A protein surface that sets charged and polar side chains beside a partly greasy helix poses a chemical problem: a binder must replace the water it strips from the polar groups while also fitting the hydrocarbon. Our target is a Clostridium phosphoglycerate mutase, and our binder is an antibody Fv, numbered sequentially along each chain. Every structure and outcome here is computed, with binding judged from predicted complexes rather than measured.

Target: MNVGLIRHFKVDYRKSFFMTSKEFKNWEENYNISGVIRKDVELMGINWDKCYSSTLIRAITTAQHVYNDDIIQNDLIRETIIDPIFKSNLKLPYWFWAISGRIAWYFNHKSQQENKIITKEKAEKFVDLLLNEARKEGTENILIFTHGFFMYSLQKELKKRSFTGKLIYSPKNGILYLYKK

Starting design: VH: EVQLQESGPSLVKPSQTLSLTCSVTGDSVTSNYWSWIRKFPGNKLEYMGYIKSNGKARYHPSLKSRISITRDTSKNQHYLQLSSVTTEDTATYYCANINLGYWGEGTLVTVSA VL: DIVLTQSPATLSVTPGDSVSLSCRASQSIYDLVHWYQQKSHESPRLLIKYASELMSGIPSRFSGSGSGTDFTLSINSVETEDFGMYFCQQHLKPLRTFGGGTKLEIK

A model of the two together, with the target as the first chain:
Amino acid sequence: MNVGLIRHFKVDYRKSFFMTSKEFKNWEENYNISGVIRKDVELMGINWDKCYSSTLIRAITTAQHVYNDDIIQNDLIRETIIDPIFKSNLKLPYWFWAISGRIAWYFNHKSQQENKIITKEKAEKFVDLLLNEARKEGTENILIFTHGFFMYSLQKELKKRSFTGKLIYSPKNGILYLYKK
Amino acid sequence: EVQLQESGPSLVKPSQTLSLTCSVTGDSVTSNYWSWIRKFPGNKLEYMGYIKSNGKARYHPSLKSRISITRDTSKNQHYLQLSSVTTEDTATYYCANINLGYWGEGTLVTVSA
Amino acid sequence: DIVLTQSPATLSVTPGDSVSLSCRASQSIYDLVHWYQQKSHESPRLLIKYASELMSGIPSRFSGSGSGTDFTLSINSVETEDFGMYFCQQHLKPLRTFGGGTKLEIK
């Protein structure tokens, strides 16, 4: 059984280097409606029987470029939500908000509506769904379009379920990462 | 480079089965999705269906009871069969890989008594 | 099913005129629309992918715009070789659908 993970293509959106907490929260809205920069994707010559995609536009439009059959959308594999760690009118670097938010995520800080525990549960539920549907249908090769940060939690869950593959914490856009069982 | 060529009869009688062949060169029928599209005399295009790389086909709902798309991997060909044709099936038929923008030259099929 | 409505059905123009062709989708298809040109006795030719991406070898007088449900193909200064049929095609559902087409003809 092969599970292929692909991070959506780069989004065609320029963000400011410096942001207030409100501006950081709002960049997601513009990011979510922006188009993607399409490129060729290597699929390793595998006949992919089934395809799942995050419900975010950037993943859907990536999947539609790469996969030419039905794409099953699922909210569980959306990008892990990120919130600013505090409210402030100070303009701080984008990376400050991003890194501090993910540190807060790791420690289950109350600033984050989605924390490490919730993200783990999403990955567990999705892999349960994936494996149950694959058993019912006899599918062998499943392609999944998701996001850079969430992909790590999904990789960990697949490895816990006896899939072999490398843990990639900074996956490249539009690159196939293969997990085999 | 990928090239597509349709072949088959240009005239078919009503109630018969229309059978067309698409010969593919420059790629394998197993490595891509291959489709059939037709253009009616009024310049309307209809996507009839496609065959996936795994050999399974999908069809336009309006044709599902009459259409079959199959392939022969040894000949690198895929096929269209449309049963119980009527004069409304008169059209130019194209084989294509629409996702890569490759189209055959098309073949006019007239359904007439 | 995604219905694409093209307007106008026919455009009669003189070479040198600039024109806009409309394609409207029955639901949001994001930027997942392609535009084709088909001249008499020829196969369809892909002009524009994903609403606005001009294909290699297509003259720069062609351009595309739009997202969601409303899309436009524009031709600046129509040339005699541009006359023919123009179709939009949705790329969201695997069973593709085409618009009814716009015929661009000489006045």
């Amino acid at each position: 059984m092969n599970v292929g993970l692909i991070r959506h293509f780069k989004v065609d959106y320029r963000k400011s280097f410096f942001m207030t907490s409100k501006e950081f929260k709002n960049w997601e809205e513009n990011y979510n409606i922006s188009g993607v920069i399409r490129k060729d994707v290597e699929l390793m010559g595998i006949n992919w029987d089934k395809c799942y995609s995050s419900t975010l536009i950037r993943a859907i439009t990536t999947a539609q470029h790469v996969y030419n059959d039905d794409i099953i959308q699922n909210d569980l594999i959306r990008e892990t939500i990120i919130d600013p760690i505090f409210k402030s009118n100070l303009k701080l670097p984008y990376w400050f908000w991003a890194i501090s938010g993910r540190i807060a995520w790791y420690f289950n800080h109350k600033s984050q509506q989605e924390n490490k525990i919730i993200t783990k549960e999403k990955a567990e539920k999705f892999v349960d769904l994936l494996l149950n549907e694959a058993r019912k249908e006899g599918t062998e090769n499943i392609l999944i379009f998701t996001h850079g940060f969430f992909m790590y939690s999904l990789q960990k869950e697949l490895k816990k379920r006896s899939f072999t593959g490398k843990l990639i914490y900074s996956p490249k856009n539009g690159i196939l990462y293969l997990y085999k069982k | 480079e990928v090239q597509l060529q349709e072949s088959g009869p240009s005239l078919v009688k009503p109630s018969q089965t229309l059978s067309l062949t698409c010969s593919v060169t420059g790629d394998s029928v197993t490595s891509n999705y291959w489709s059939w599209i037709r253009k009616f005399p009024g310049n309307k295009l209809e996507y009839m269906g496609y065959i996936k790389s795994n050999g399974k086909a999908r069809y336009h709902p309006s044709l599902k009871s009459r259409i079959s798309i199959t392939r022969d991997t040894s000949k690198n060909q895929h096929y269209l069969q449309l049963s119980s044709v009527t004069t409304e099936d008169t059209a130019t038929y194209y084989c294509a890989n629409i996702n890569l923008g490759y189209w055959g030259e098309g073949t006019l099929v007239t359904v007439s008594a | 099913d995604i219905v694409l409505t093209q307007s106008p059905a026919t455009l009669s123009v003189t070479p040198g005129d600039s024109v806009s062709l409309s394609c409207r989708a029955s639901q949001s298809i994001y930027d997942l629309v392609h535009w084709y040109q088909q001249k008499s006795h020829e196969s369809p030719r892909l002009l524009i992918k994903y609403a606005s991406e001009l294909m290699s070898g297509i003259p720069s007088r062609f351009s595309g715009s739009g997202s969601g449900t409303d899309f436009t193909l524009s031709i600046n200064s129509v040339e005699t070789e541009d006359f023919g049929m123009y179709f939009c095609q949705q790329h969201l559902k695997p069973l593709r659908t085409f618009g009814g087409g716009t015929k661009l003809e000489i006045k």

The light chain mainly faces the target's helical Ile57, Ile60, Thr61, Gln64 and His65, plus loop residue Arg38. The heavy chain faces the target's loop residues Asn47, Asn68, Asp69 and Asp70. Each mutant is built on, and compared with, the incumbent, our best design so far.

Q: With heavy-chain p.Tyr33Lys and light-chain p.Asp31Met and p.Tyr50Gln, would the complex be more or less stable?

A: Much less stable, by prediction, with no reliable pose. In the incumbent, heavy-chain Tyr33 rests against target Asn68 and Asp69, light-chain Asp31 forms a salt bridge with target Arg38, and light-chain Tyr50 lies against target Arg38 and His65. Losing both rings and a charge together leaves no single culprit.

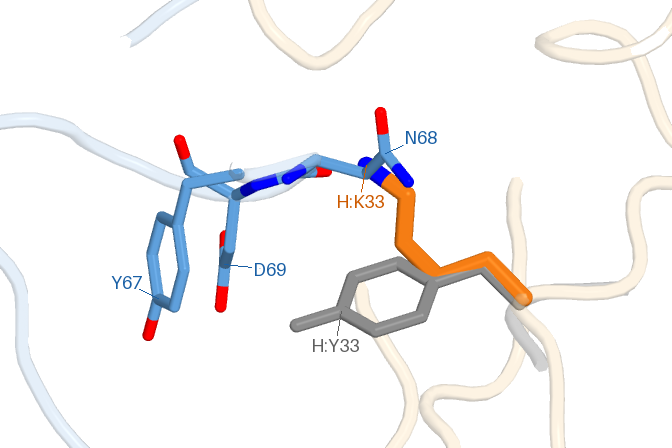
Heavy-chain p.Tyr33Lys overlaid on the incumbent's pose near target Asn68 and Asp69, with the old side chain gray, the new orange and target residues blue. These views use one predicted model apiece and draw its polar contacts as dashes; a bond that most other predictions lack is treated as absent in the text.

Q: Does a mutant with heavy-chain p.Ser53Tyr and light-chain p.Asp31Leu and p.Arg96Thr gain or lose affinity?

A: It loses heavily in predicted affinity, and cannot be placed with confidence. Heavy-chain Ser53 hydrogen-bonds to target Asn47, where a ring may be too bulky, and leucine cannot pair with target Arg38. Light-chain Arg96 only grazes target Gln64 and Asn68.

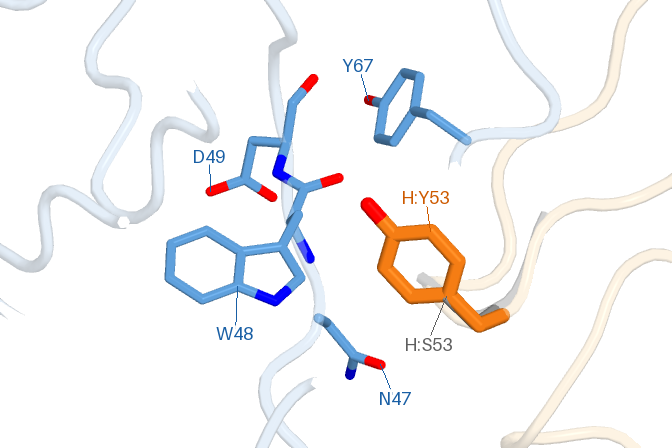
Heavy-chain p.Ser53Tyr overlaid on the incumbent's pose near target Asn47 and Trp48.

Q: Do light-chain p.Tyr30Phe, p.Pro94Asp and p.Arg96Lys improve binding?

A: No, predicted binding is far worse, and the pose is uncertain. Light-chain Tyr30 covers target Ile57, Ile60 and Thr61, as phenylalanine plausibly could. Light-chain Pro94 sits against target Asp69 and Asp70, so an aspartate there may be repelled, though the swaps are not separated.

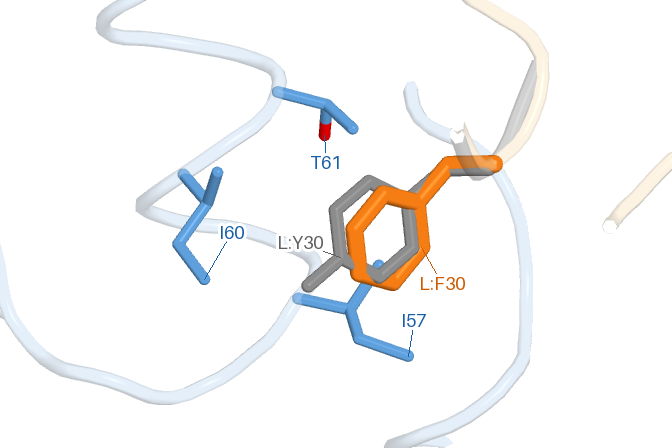
Light-chain p.Tyr30Phe overlaid on the incumbent's pose near target Ile57, Ile60 and Thr61.

Q: If light-chain p.Tyr50Leu went in alone, would the complex be more or less stable?

A: Much less stable in the model, which finds no dependable pose. This tyrosine lays its ring against target Arg38 and His65 and hydrogen-bonds to the histidine. Leucine offers neither a flat face nor a polar group, so probably one or both matter.

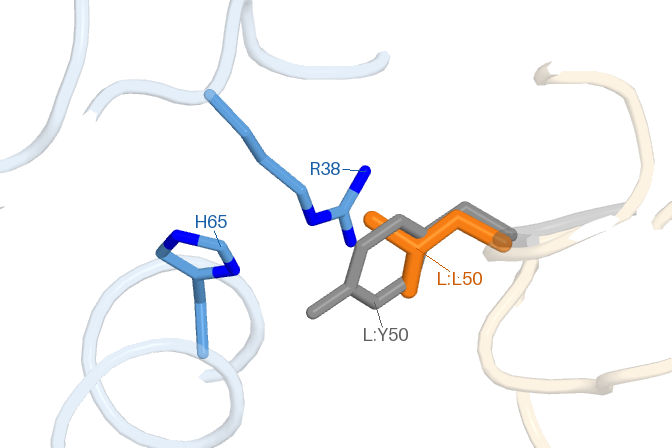
Light-chain p.Tyr50Leu overlaid on the incumbent's pose near target Arg38 and His65.

Q: Tell me whether heavy-chain p.Arg58Asn with light-chain p.Asp31Glu and p.Leu32Met gains or loses affinity.

A: Predicted affinity falls sharply, and no trustworthy pose emerges. Heavy-chain Arg58 bridges target Asp69 and Asp70, a charge pairing that asparagine cannot supply. The other swaps keep their character but may disturb the fit at target Arg38 and at target Thr61 and Gln64, where light-chain Leu32 nestles.

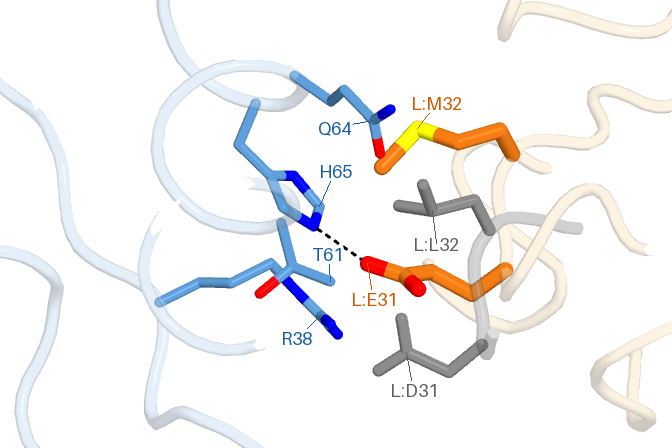
Light-chain p.Leu32Met and p.Asp31Glu near target Arg38, Thr61 and Gln64.

Q: Do heavy-chain p.Tyr33Ser and light-chain p.Asp31Glu and p.Tyr50Phe improve binding?

A: No, modelled binding is much worse, again without a credible pose. Serine gives up the ring over target Asn68 and Asp69, glutamate lengthens the partner of target Arg38, and phenylalanine lacks the hydroxyl for target His65. Any could contribute.

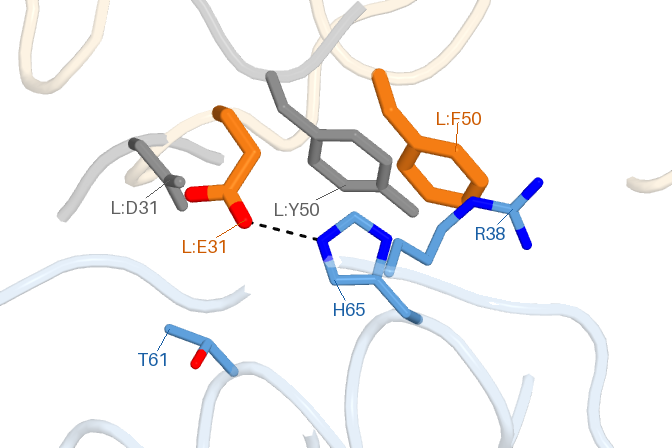
Light-chain p.Tyr50Phe and p.Asp31Glu near target Arg38 and His65.

Q: With heavy-chain p.Val29Ile and p.Asn99Lys and light-chain p.Val33Leu, would the complex be more or less stable?

A: More stable, the prediction says, and this becomes the incumbent. Heavy-chain Asn99, in CDR-H3, contacts only target Asn68. The longer lysine keeps a hydrogen bond there, leans on target His65 and bonds to its backbone. That reach is a plausible explanation, although the other swaps, which make no steady target contact, could help indirectly.

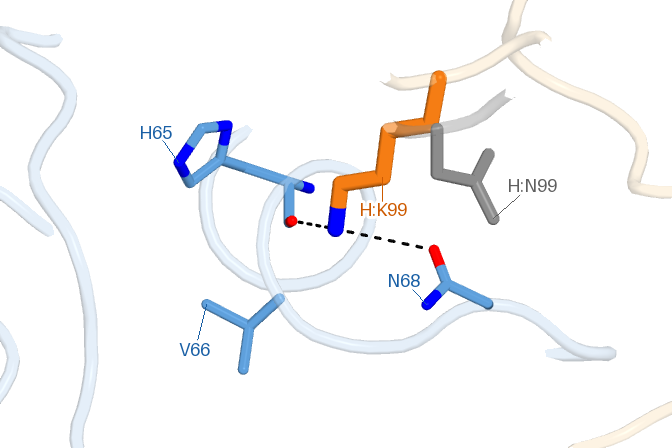
Heavy-chain p.Asn99Lys near target His65, Val66 and Asn68.

Q: Does the heavy-chain p.Ser53Thr mutant gain or lose affinity?

A: It gains predicted affinity and is carried forward. In the incumbent, this CDR-H2 serine now only brushes target Asn47, whereas threonine hydrogen-bonds to it. The added methyl group may hold the hydroxyl in a useful orientation.

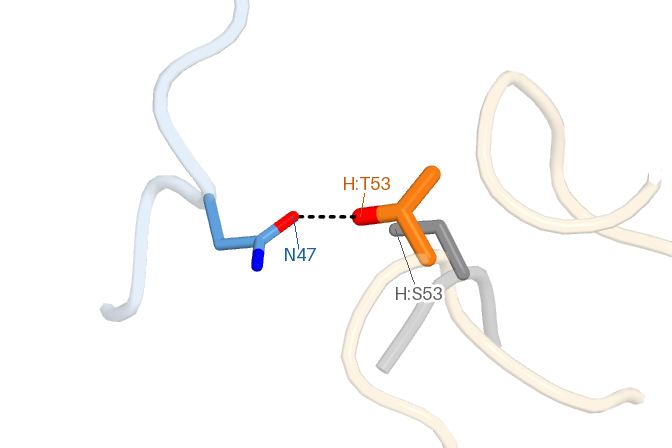
Heavy-chain p.Ser53Thr beside target Asn47.

Q: Do heavy-chain p.Asn54Asp and p.Gly101Lys with light-chain p.His91Asn improve binding?

A: Yes, as computed, and all three stay. Light-chain position 91 goes from grazing target Gln64 to bonding with it through its own backbone. Heavy-chain position 54 loses its contact with target Asn47, and position 101 has no steady contact either way. Meanwhile heavy-chain Ile98 settles against target Asn68, and heavy-chain Lys99's bond to that residue, evidently intermittent, returns. The benefit may come from loop adjustments.

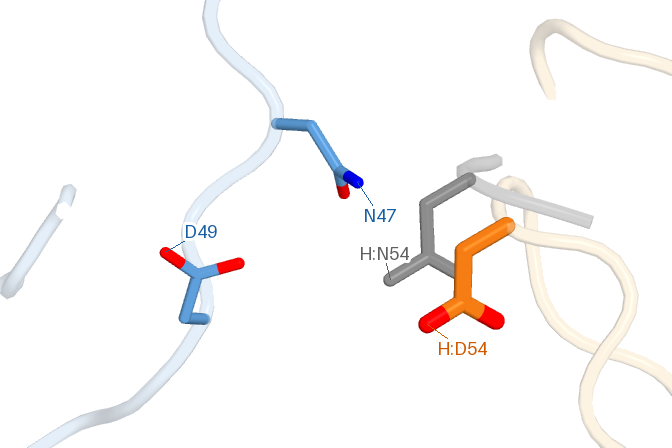
Heavy-chain p.Asn54Asp near target Asn47 and Asp49.

Q: If heavy-chain p.Tyr50Ala went in, would the complex be more or less stable?

A: Less stable, by prediction. This tyrosine hydrogen-bonds to target Asp69, while alanine makes no lasting contact. Heavy-chain Lys99 also loses its bond to target Asn68, suggesting that the tyrosine helps seat the whole target loop.

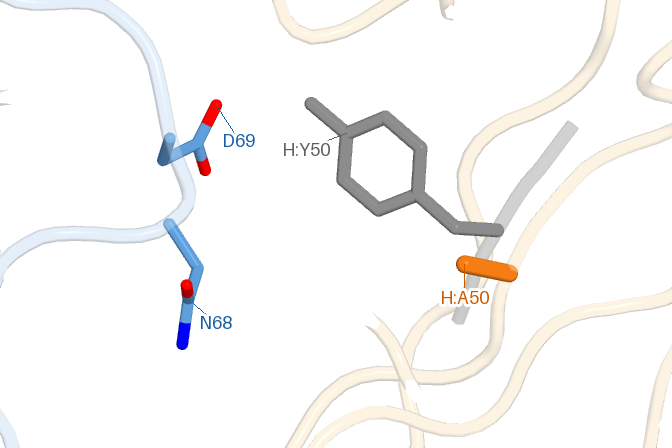
Heavy-chain p.Tyr50Ala near target Asn68 and Asp69.

Q: Does a mutant with heavy-chain p.Asp54Glu and light-chain p.Asp31Tyr and p.Asn91Lys gain or lose affinity?

A: It loses a great deal of predicted affinity, despite new contacts. Light-chain Lys91 bonds to target Gln64 and its backbone, and heavy-chain Glu54 skims target Asn47. Light-chain Tyr31 touches and bonds to target Thr61, which light-chain Tyr30 lets go. But the salt bridge to target Arg38 is gone, and light-chain Lys49 now lies near that arginine, so repulsion may replace attraction.

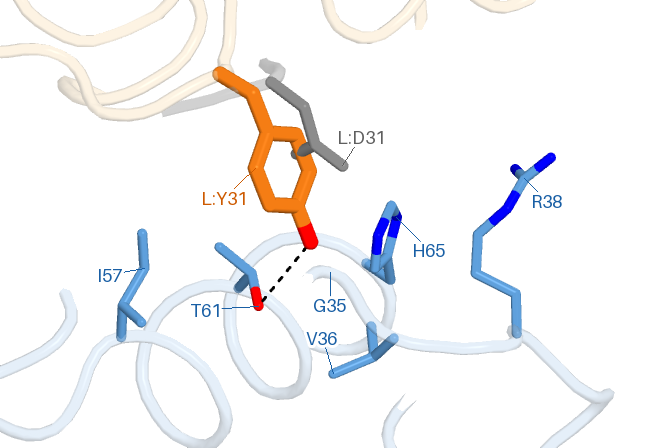
Light-chain p.Asp31Tyr near target Arg38, Thr61 and His65.

Q: Do heavy-chain p.Tyr50Ile and p.Ile98Leu with light-chain p.Tyr50Thr improve binding?

A: No, expected binding is far worse, with no settled pose. The mutant replaces both tyrosines that bond to target Asp69 and His65, each already costly to swap alone. It also reshapes the side chain resting on target Asn68.

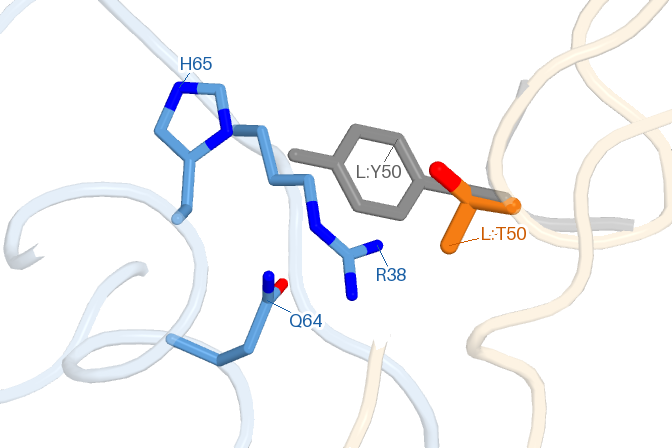
Light-chain p.Tyr50Thr overlaid on the incumbent's pose near target Arg38 and His65.

Q: With heavy-chain p.Tyr33Leu and p.Tyr50Arg and light-chain p.Leu92Gln, would the complex be more or less stable?

A: Much less stable as modelled, and the placement is unreliable. Arginine could in principle pair with target Asp69, but heavy-chain Lys52 and Arg58 already do, and two rings beside that aspartate disappear. Light-chain Leu92 has only glancing contact with target Ile60 and Gln64.

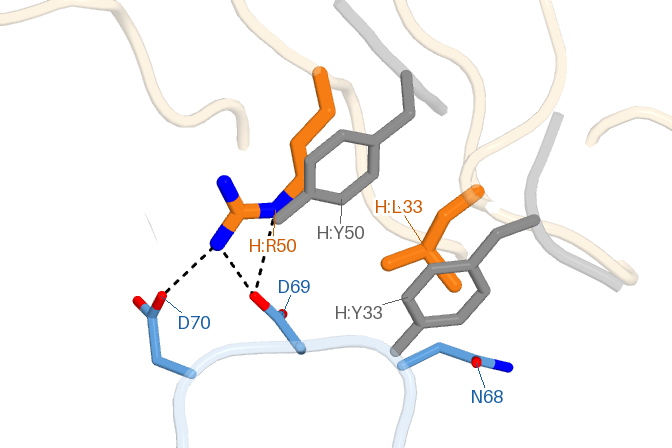
Heavy-chain p.Tyr50Arg and p.Tyr33Leu near target Asn68, Asp69 and Asp70.

Q: Tell me whether heavy-chain p.Thr53Ser and p.Lys99Asn with light-chain p.Leu32Phe gains or loses affinity.

A: Predicted affinity drops steeply, leaving no convincing pose. Two swaps restore the original residues facing target Asn47, His65 and Asn68. The starting design docks with those, so crowding by phenylalanine at target Thr61 and Gln64 is a suspect, though unproven.

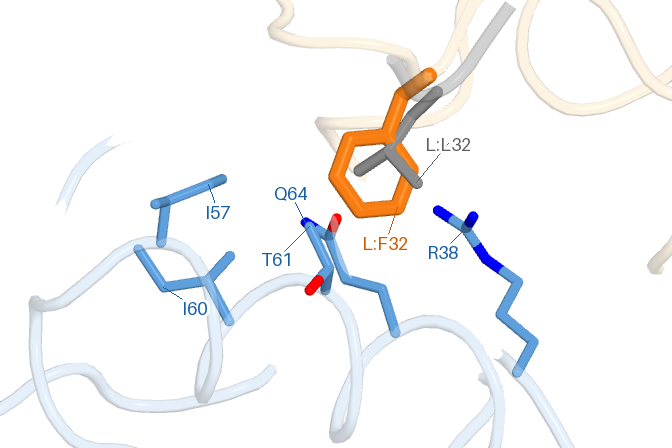
Light-chain p.Leu32Phe near target Ile60, Thr61 and Gln64.

Q: Do heavy-chain p.Tyr50Phe and p.Asp54Leu with light-chain p.Tyr50Ile improve binding?

A: No, computed binding is far worse. Heavy-chain Phe50 loses the bond to target Asp69 and hardly reaches it. Light-chain Ile50 still meets target Arg38 but abandons target His65. Heavy-chain Leu54 gains contact with target Asn47, apparently too little to offset those losses.

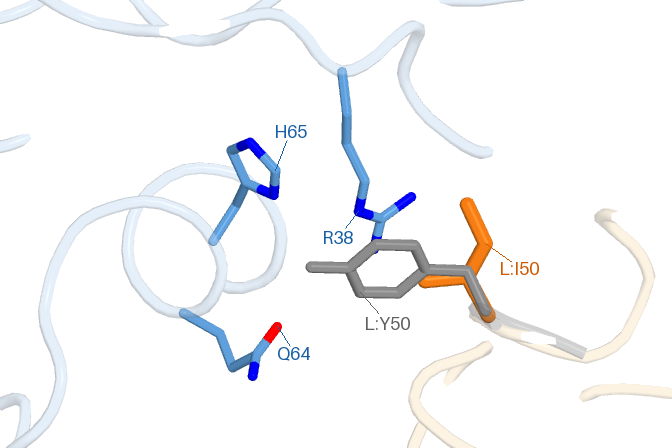
Light-chain p.Tyr50Ile near target Arg38 and His65.

Q: If light-chain p.Leu92Met went in, would the complex be more or less stable?

A: About equally stable, by prediction, so the incumbent stays. Where leucine only grazes target Ile60 and Gln64, methionine lies against Ile60. Perhaps ordering its flexible side chain costs what the contact earns.

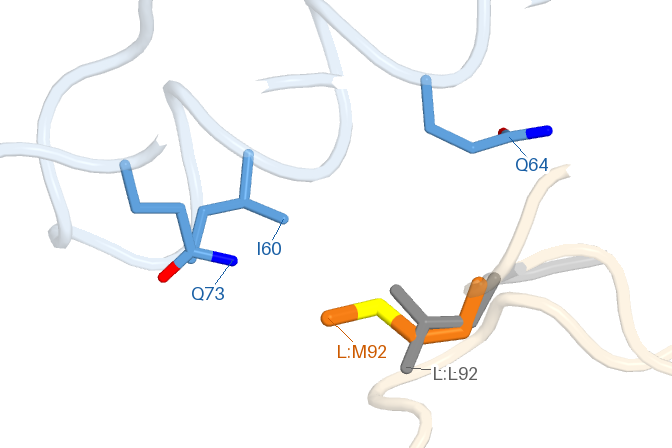
Light-chain p.Leu92Met near target Ile60 and Gln64.

The best design overall is the ninth mutant, with a confidently modelled interface and predicted binding far better than the start. It carries heavy-chain p.Val29Ile, p.Ser53Thr, p.Asn54Asp, p.Asn99Lys and p.Gly101Lys, and light-chain p.Val33Leu and p.His91Asn.

Final design: VH: EVQLQESGPSLVKPSQTLSLTCSVTGDSITSNYWSWIRKFPGNKLEYMGYIKTDGKARYHPSLKSRISITRDTSKNQHYLQLSSVTTEDTATYYCANIKLKYWGEGTLVTVSA VL: DIVLTQSPATLSVTPGDSVSLSCRASQSIYDLLHWYQQKSHESPRLLIKYASELMSGIPSRFSGSGSGTDFTLSINSVETEDFGMYFCQQNLKPLRTFGGGTKLEIK

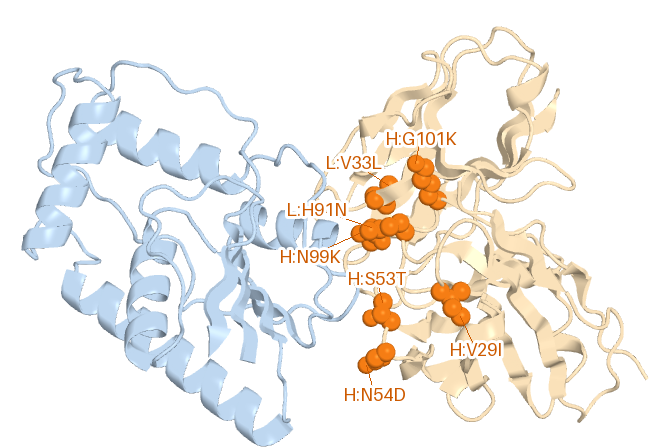
The final complex, with the target pale blue, the binder pale orange and changed side chains as orange spheres.

So what does this target want? The predictions favor tyrosine at position 50 of both chains, bonding to target His65 from the light chain and target Asp69 from the heavy, and heavy-chain Thr53 for target Asn47. Single swaps support those choices.

Less directly, they favor complementary charges: heavy-chain Lys52 and Arg58 at the target's Asp69 and Asp70, and light-chain Asp31 at target Arg38. They also favor a long donor, heavy-chain Lys99, spanning target His65 and Asn68, and compact light-chain Asn91 by target Gln64. Light-chain Tyr30 and Leu32 cover the target helix, while heavy-chain Tyr33 and Ile98 and light-chain Pro94 cradle the acidic loop.

The models argue against stripping the interface tyrosines, bringing like charges together, or giving up a salt bridge for extra contacts elsewhere.